An antibody Fv against a DUF771 domain-containing protein

The target was a DUF771 domain-containing protein, or possibly a single domain of it. The site was mostly helical, with one stretch running from Leu26 to Val36 and another from Lys51 to Glu65. The first offered the basic side chains of Lys30, Arg33 and Arg35, and the second the acidic Glu58, Glu62 and Glu65.

Wait-free reading of the positions is simplest against the sequences, since numbering is sequential along each chain and follows no antibody scheme.

Target sequence: MARGDFFLDKKEICNKLCISPEFFDLHFKKDPRLRVIEVKRKRKSWWETEKAKSVLTEIMYELSE

Starting Fv: VH: QVQLVQSGAEVKKPGASVKVSCKASGYTFTPFTINWVRQATGQGLEWMGWILTRIGLTGYAQKFQGRVTMTRNTSISTAYMELSSLRSEDTAVYYCARVKYVKNYIKEIYWGQGTTVTVSS VL: QSVLTQPPSVSAAPGQKVTISCSGSSSNIGANAVSWYQQLPGTAPKLLIYDNSKRPSGIPDRFSGSKSGTSATLGITGLQTGDEADYYCGTLDESLNYDTVFGGGTKLTVL

Computed backbone of the complex, before any changes:
Amino acid sequence: MARGDFFLDKKEICNKLCISPEFFDLHFKKDPRLRVIEVKRKRKSWWETEKAKSVLTEIMYELSE
Amino acid sequence: QVQLVQSGAEVKKPGASVKVSCKASGYTFTPFTINWVRQATGQGLEWMGWILTRIGLTGYAQKFQGRVTMTRNTSISTAYMELSSLRSEDTAVYYCARVKYVKNYIKEIYWGQGTTVTVSS
Amino acid sequence: QSVLTQPPSVSAAPGQKVTISCSGSSSNIGANAVSWYQQLPGTAPKLLIYDNSKRPSGIPDRFSGSKSGTSATLGITGLQTGDEADYYCGTLDESLNYDTVFGGGTKLTVL
């Protein structure tokens, strides 16, 4: 996997958002907007980088209130 | 003073398509999600899908996959739902709703007034 | 047939208490927060309860919600004639790729 150029994994998302894996699981993991762009293979998930940035930004915006 | 104003009632024949509009005001149209829910007369609520207004990403209910298209025009703060290949069982009131999620649950929802679509032969 | 099961109707006298059940599965209620909606005759639904038990601003505390296992319950005390409405539970269903699912609705009559 390229280092976030085309796809992000959970670890890279957490690094980019400065959040813990537990915070990701609580606030992001089950969000339908993120689920619809999730690519799964075996036991690992990736999200296409440009769509993921947009979705993650909207979720973060909603959390900031 | 969030407000969603939907287009007027429609009468259609089987096999036609309908496009319902939903104009938002009183809030910033992006980045919020617009959901579409319908309700046949005397029946329950049925979720159809959502659109993420900033980038146009959609999620459709399995039942409507292949027949529904959700779009938006951000310059006029308007979302659209188009349902094709209409059947009599598509007769219903169609609602748009602005939904705010927190922790993957709905915290706030604002509904449009509903648009009646009648499909008759 | 709806993914979430609710009784089709309930009734009680003014001032009384009623509960409305919502039965689901481990993929929906068991895994995700439950919301409740009130739909007065001729109107769009209104959010009544979110996150299992929380009330939006403007919803009186005589409306309550709870969840246990794969079931959720809406409680209404001090019934008023203005409470006559259809009530729906809703949640996400993981087996349906996180589609929103609703109960079939419960008609409340205040007699």
């Amino acid at each position: 996997m390229a280092r976030g150029d085309f796809f992000l994994d959970k670890k890279e998302i957490c690094n980019k958002l400065c959040i813990s894996p537990e915070f990701f699981d609580l606030h992001f993991k089950k969000d339908p907007r993120l689920r619809v762009i999730e690519v799964k293979r075996k036991r690992k998930s990736w999200w296409e980088t440009e769509k993921a940035k947009s979705v993650l930004t909207e979720i973060m915006y909603e959390l900031s209130e | 003073q969030v407000q969603l104003v939907q287009s007027g009632a429609e009468v259609k024949k089987p096999g036609a398509s309908v496009k319902v509009s939903c104009k938002a005001s009183g809030y910033t149209f992006t980045p919020f999600t617009i959901n579409w829910v319908r309700q046949a007369t005397g029946q329950g609520l049925e979720w159809m899908g959502w659109i993420l207004t900033r980038i146009g990403l959609t999620g459709y209910a399995q039942k409507f996959q292949g027949r529904v298209t959700m779009t938006r025009n951000t310059s006029i703060s308007t979302a659209y739902m188009e349902l094709s290949s209409l059947r009599s069982e598509d007769t219903a009131v169609y609602y748009c709703a602005r939904v705010k999620y927190v922790k993957n649950y709905i915290k706030e929802i604002y509904w449009g007034q509903g648009t009646t679509v009648t499909v008759s032969s | 047939q709806s993914v979430l099961t609710q009784p089709p109707s309930v009734s009680a006298a003014p001032g009384q208490k009623v509960t409305i059940s919502c039965s689901g599965s481990s993929s929906n209620i068991g895994a995700n927060a439950v919301s409740w909606y009130q739909q007065l005759p001729g109107t769009a639904p209104k959010l009544l309860i979110y996150d299992n038990s929380k009330r939006p601003s403007g919803i009186p505390d005589r409306f309550s919600g709870s969840k246990s296992g794969t079931s959720a319950t809406l409680g209404i005390t001090g019934l008023q004639t203005g409470d006559e409405a259809d009530y729906y539970c809703g949640t996400l269903d993981e087996s349906l790729n996180y589609d929103t699912v609703f109960g079939g609705g419960t008609k409340l009559t205040v007699l």

Every structure and every effect on binding was a computational prediction, and none was measured. Each variant was made from, and compared with, the best design so far, called the template.

Once VH K107H was made, the Fv was predicted to grip the target about as tightly as the template did. Neither lysine nor histidine at this CDR-H3 position had a steady target contact. Nearby, VH Asn104 gained a hydrogen bond to the backbone of target Leu26 and a contact with His27, without evident benefit. The template was kept.

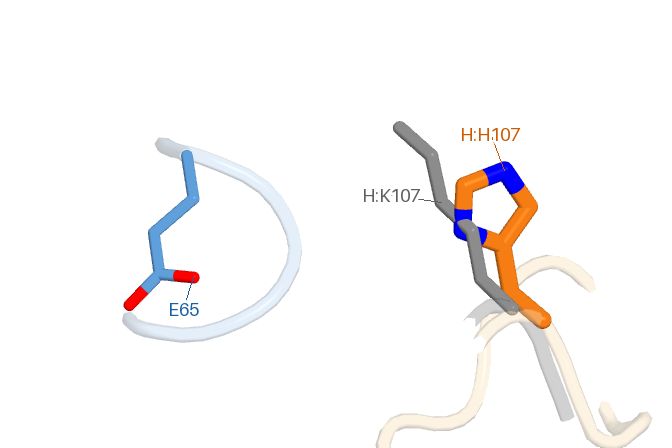
VH K107H with target Glu65, showing the old side chain in gray, the new one in orange and the target in blue. These views use one predicted model apiece and draw its polar contacts as dashes; some don't hold up in repeat predictions, and the text doesn't count them.

Consider VH L52K, which worsened predicted binding. The CDR-H2 leucine had rested against target Arg33 and Glu58, whereas the lysine variant could not be placed with confidence. A charge may be hard to accommodate beside that arginine, even with a glutamate close by.

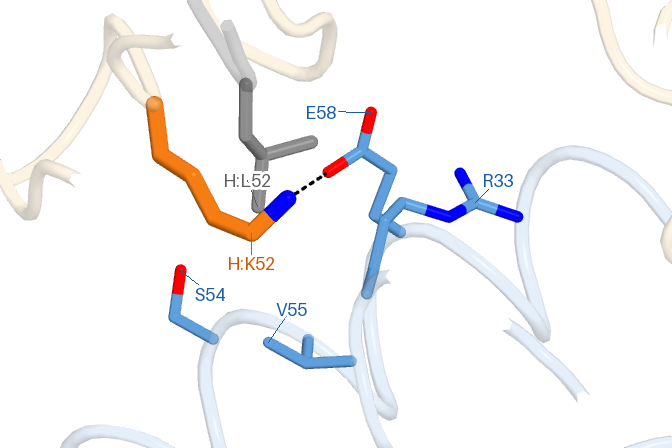
VH L52K with target Arg33, Ser54, Val55 and Glu58.

For VH P31N with VH I55S, the model expected binding to rise sharply. In CDR-H1, Pro31 had touched target Glu58 and Tyr61, and asparagine kept only Tyr61. In CDR-H2, serine met target Ser54 as isoleucine had. The pose shifted, bringing VH Leu52 against target Ser54 and VH Leu57 against Lys51 and Ser54, while VL Ala31 lost its backbone hydrogen bond to target Lys30. A freer backbone or a smaller side chain may have let the Fv settle differently, but the two effects were not separated. This became the template.

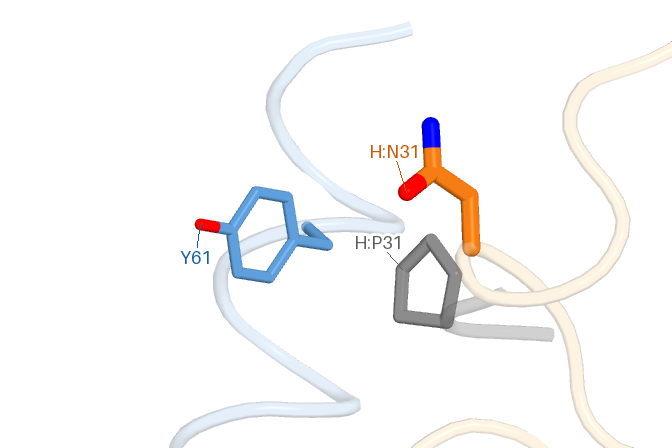
VH P31N with target Tyr61, the old binder superimposed on the new pose.

Next came VL N32W, and the predicted call was little change in binding. The CDR-L1 asparagine had hydrogen-bonded to target Arg35, and tryptophan instead lay against Lys30 and Arg35. VL Tyr98 gained contact with target Val36, but VL Glu94 lost a salt bridge to Arg35. Added packing seemed to offset lost polar bonds, and the template stayed.

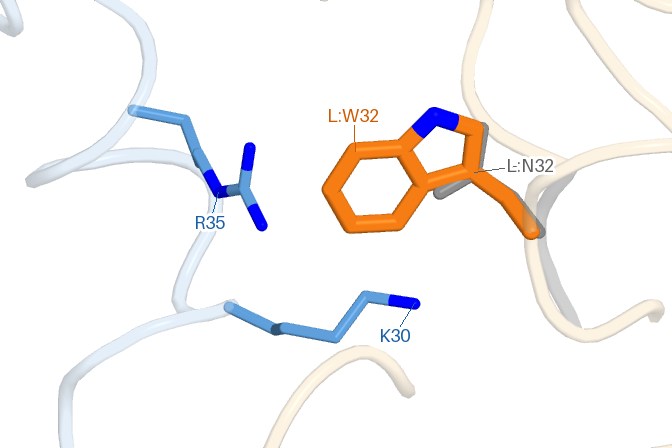
VL N32W with target Lys30 and Arg35.

The computed outcome of VH R54W was a less stable complex. The CDR-H2 arginine had leaned on target Tyr61. Tryptophan kept that contact, reached Thr57 and made a backbone hydrogen bond to Glu58, so the contacts did not explain the loss. Perhaps positive charge suited this acidic stretch better.

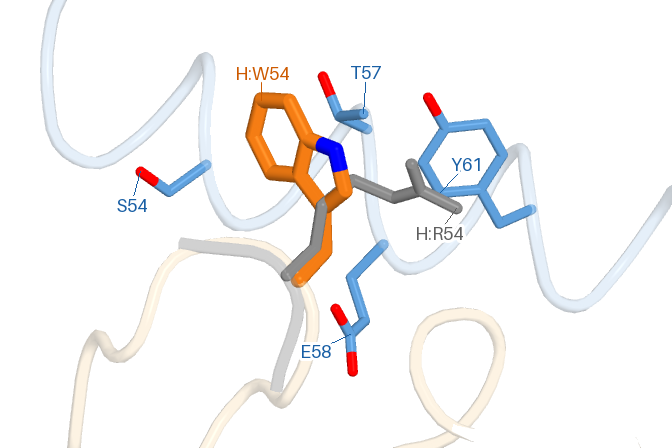
VH R54W with target Ser54, Thr57, Glu58 and Tyr61.

With VH V102F in place, the Fv was predicted to hold the target more tightly. Valine in CDR-H3 had made no lasting contact, whereas phenylalanine reached target Leu26, replacing VH Lys103 there. VH Arg54 also gained a backbone hydrogen bond to target Glu58. The ring probably gave the leucine a better hydrophobic partner, and this variant became the template.

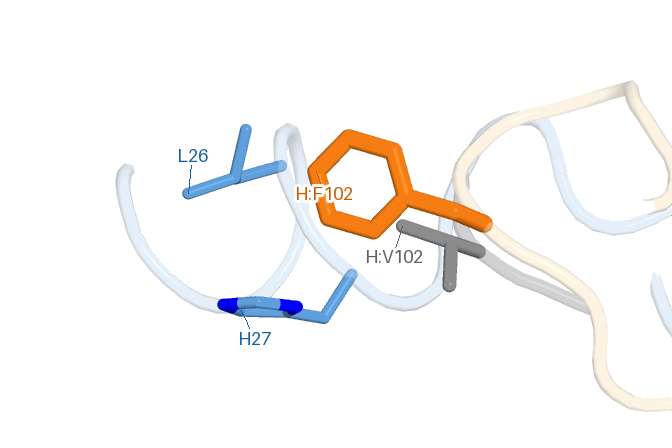
VH V102F with target Leu26 and His27.

Take VH N104D with VL N32E, which together improved modelled binding. VL Asn32 had only grazed target Arg35 in this template, and glutamate formed a salt bridge with it. VH Asn104 had lain against target Lys30, while aspartate merely brushed Lys30, Pro32 and Arg35. VL Asn97 gained packing and a hydrogen bond to the backbone of target Val36, and VH Lys103 lost its backbone bond to Asp31. Negative charge plausibly suited this basic patch, though neither substitution was tested alone. Both were carried forward.

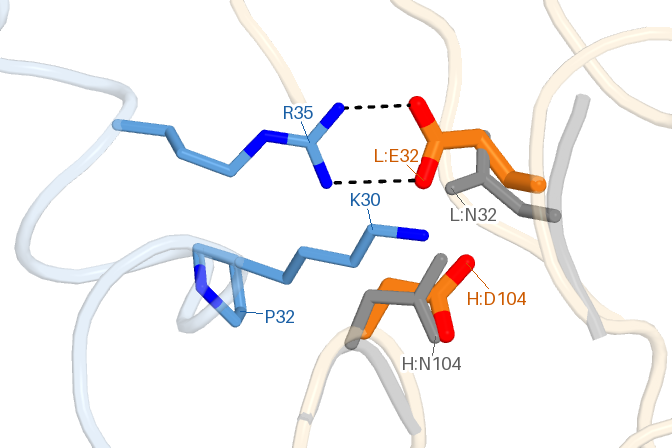
VH N104D and VL N32E with target Lys30, Pro32 and Arg35.

For VH N31L, binding was expected to fall. Asparagine had by now been hydrogen-bonding to target Glu65. Leucine touched Tyr61 and Glu65 but could not supply that bond, and VH Thr53 and Arg54 lost their backbone bonds to target Glu58. A nonpolar side chain seemed a poor partner for the carboxylate.

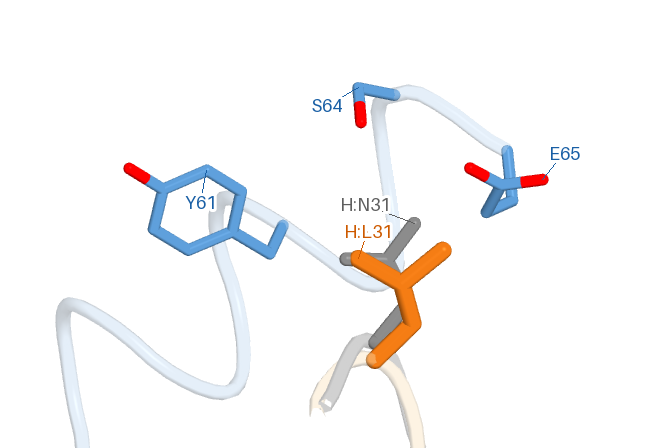
VH N31L with target Tyr61, Ser64 and Glu65.

The next variant combined VH S55T and VH F102V, and the prediction was reduced binding. Threonine kept serine's contact with target Ser54 and added a hydrogen bond. Valine, however, lost target Leu26, and VH Arg54 lost its bond to Glu58. The new polar contact apparently could not compensate.

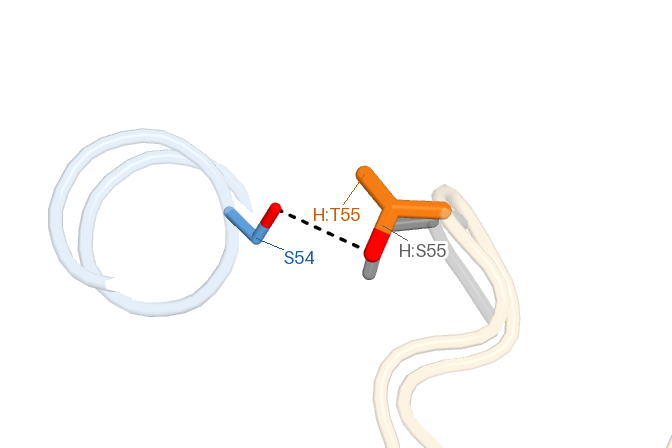
VH S55T with target Ser54.

The modelled outcome of VH F102V with VH K103G was a destabilized complex. The ring's contact with target Leu26 disappeared, and glycine, like lysine, only skimmed that region. VH Asp104 gained target Lys30, but contacts to Ser54, Glu58 and the Val36 backbone were lost elsewhere. Both the missing ring and a floppier loop could have contributed.

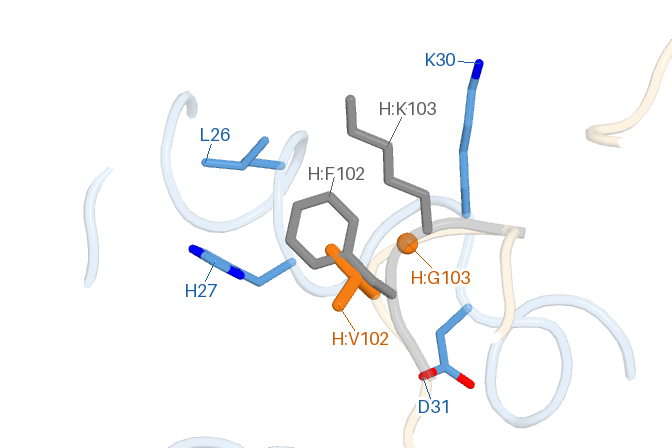
VH F102V and K103G with target Leu26, His27, Lys30 and Asp31.

Once VH N31Q and VH F32H were made, the predicted grip was looser than the template's. Glutamine met target Tyr61 in place of Glu65. Histidine hydrogen-bonded to Glu65 but gave up phenylalanine's packing against Glu62 and Glu65. CDR-H3 gained contacts with target His27 and Asp31, yet VH Thr33 and Leu52 stopped packing against Arg33, suggesting that the centre of the interface was less well seated.

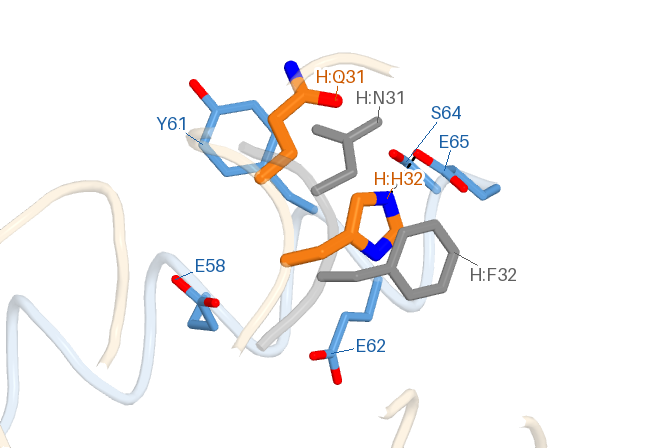
VH N31Q and F32H with target Glu58, Tyr61, Glu62, Ser64 and Glu65.

Consider VH L52R, which made predicted binding far worse. Leucine had nestled among target Arg33, Ser54, Val55 and Glu58, and with arginine no reliable pose emerged. As with lysine, a long charged side chain probably fitted poorly where a compact hydrophobic one had sat.

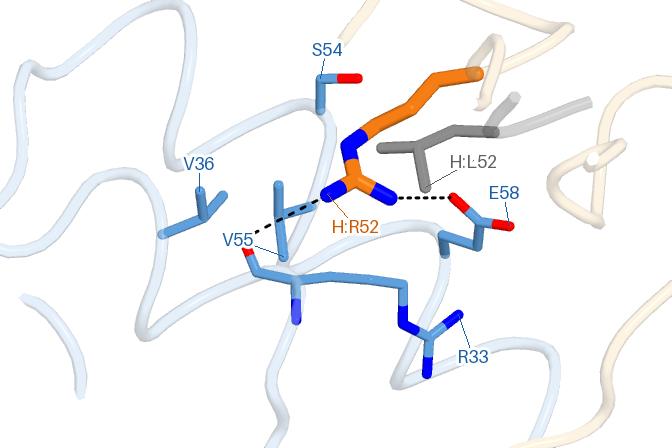
VH L52R with target Arg33, Val36, Ser54, Val55 and Glu58.

For VH K100H with VH F102I, the model expected binding to fall steeply. In CDR-H3, Lys100 had run along target Glu62 and hydrogen-bonded to the backbone of Glu65, whereas histidine scarcely reached Glu62. Isoleucine lost target Leu26, which VH Lys103 took up, and VH Tyr101 lost its backbone bond to Glu62. Both replacements may have been too short, and histidine also carried less positive charge.

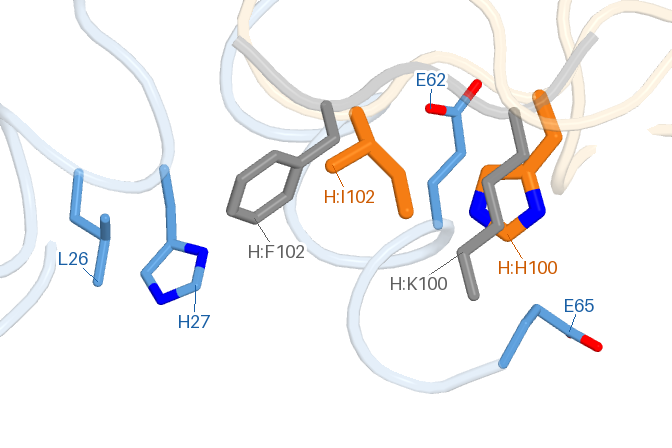
VH K100H and F102I with target Leu26, His27, Glu62 and Glu65.

Then came VH L57Y with VH Y101F, predicted to reduce binding. Tyrosine in CDR-H2 kept leucine's contact with target Lys51 but not Ser54. Phenylalanine in CDR-H3 kept target Pro32 but lost Arg33 and the backbone hydrogen bond to Glu62. Each position had lost part of its footing, so either could have been responsible.

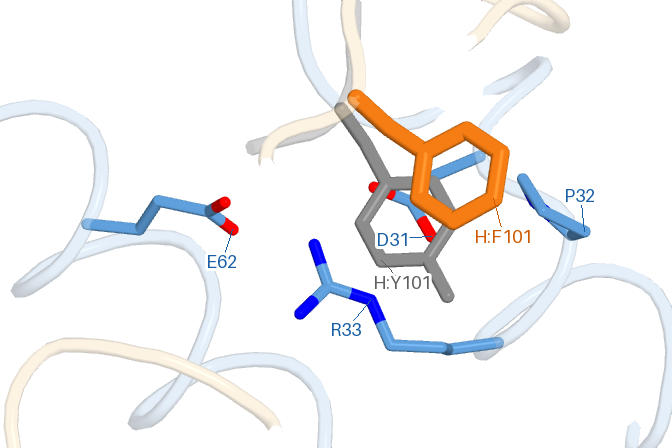
VH Y101F with target Asp31, Pro32, Arg33 and Glu62.

The computed outcome of VH T53R with VL N97F was a much less stable complex. Arginine in CDR-H2 kept threonine's backbone bond to target Glu58 and added a salt bridge. Phenylalanine in CDR-L3 lost asparagine's hydrogen bond to target Val36 and hardly touched it. CDR-H3 gained contacts around target Lys30, but VH Lys100 and Tyr101 let go of Glu62. The salt bridge apparently did not outweigh these losses.

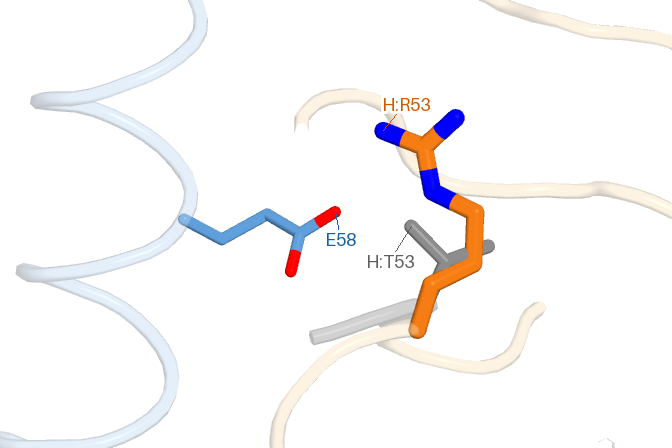
VH T53R with target Glu58.

With VH F102V and VH K103R made, the Fv was predicted to hold the target more loosely. Valine again lost target Leu26. Arginine took over that contact and bonded backbone to backbone with Asp31, while VL Asn97 lost its bond to Val36. A neighbouring arginine seemed no substitute for the ring.

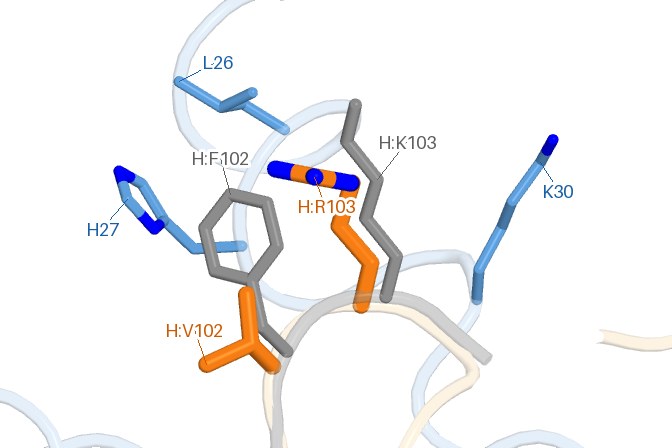
VH F102V and K103R with target Leu26, His27 and Lys30.

Take VH F102V with VH K107D, which worsened modelled binding. Position 107 had no steady contact with either charge, and valine again left target Leu26. VH Lys103 and Asp104 gained contacts, but hydrogen bonds to target Val36, Glu58 and Glu65 were lost. The missing ring was the likelier cause, although the charge reversal could also have mattered.

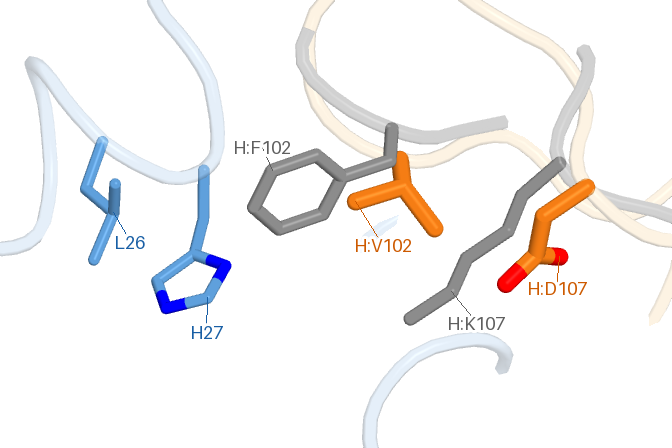
VH F102V and K107D with target Leu26 and His27.

The best design carried VH P31N, I55S, V102F and N104D with VL N32E. It was predicted to bind far better than the start, with a confidently modelled interface.

Final Fv: VH: QVQLVQSGAEVKKPGASVKVSCKASGYTFTNFTINWVRQATGQGLEWMGWILTRSGLTGYAQKFQGRVTMTRNTSISTAYMELSSLRSEDTAVYYCARVKYFKDYIKEIYWGQGTTVTVSS VL: QSVLTQPPSVSAAPGQKVTISCSGSSSNIGAEAVSWYQQLPGTAPKLLIYDNSKRPSGIPDRFSGSKSGTSATLGITGLQTGDEADYYCGTLDESLNYDTVFGGGTKLTVL

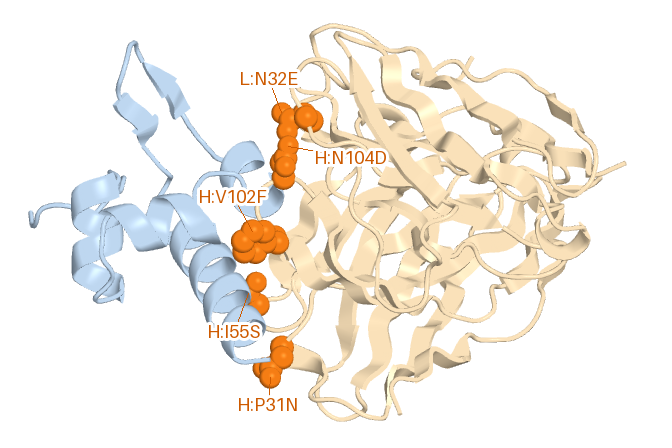
The final complex, with the target in pale blue, the Fv in pale orange and side chains that differ from the start as orange spheres.

The predictions favored a hydrophobic centre, with VH Trp50, Leu52 and Tyr101 around target Arg33, and an aromatic ring at VH 102 that could reach Leu26. Along the acidic stretch they favored hydrogen-bonding and basic residues: VH Asn31 and Lys100 at target Glu65, and VH Arg54 by Tyr61, with the CDR-H2 backbone bonded to Glu58. On the basic side they favored acidic residues at VL 32 and VH 104, with VL Asn97 bonded to target Val36. That acidic pair, like the small serine at VH 55, was supported only by combined substitutions.

The predictions argued against a long positive side chain at VH 52, leucine at VH 31 and tryptophan at VH 54, and every variant that shortened VH 102 fared worse. An extra hydrogen bond or salt bridge was no assurance of better predicted binding when established contacts were lost along with it.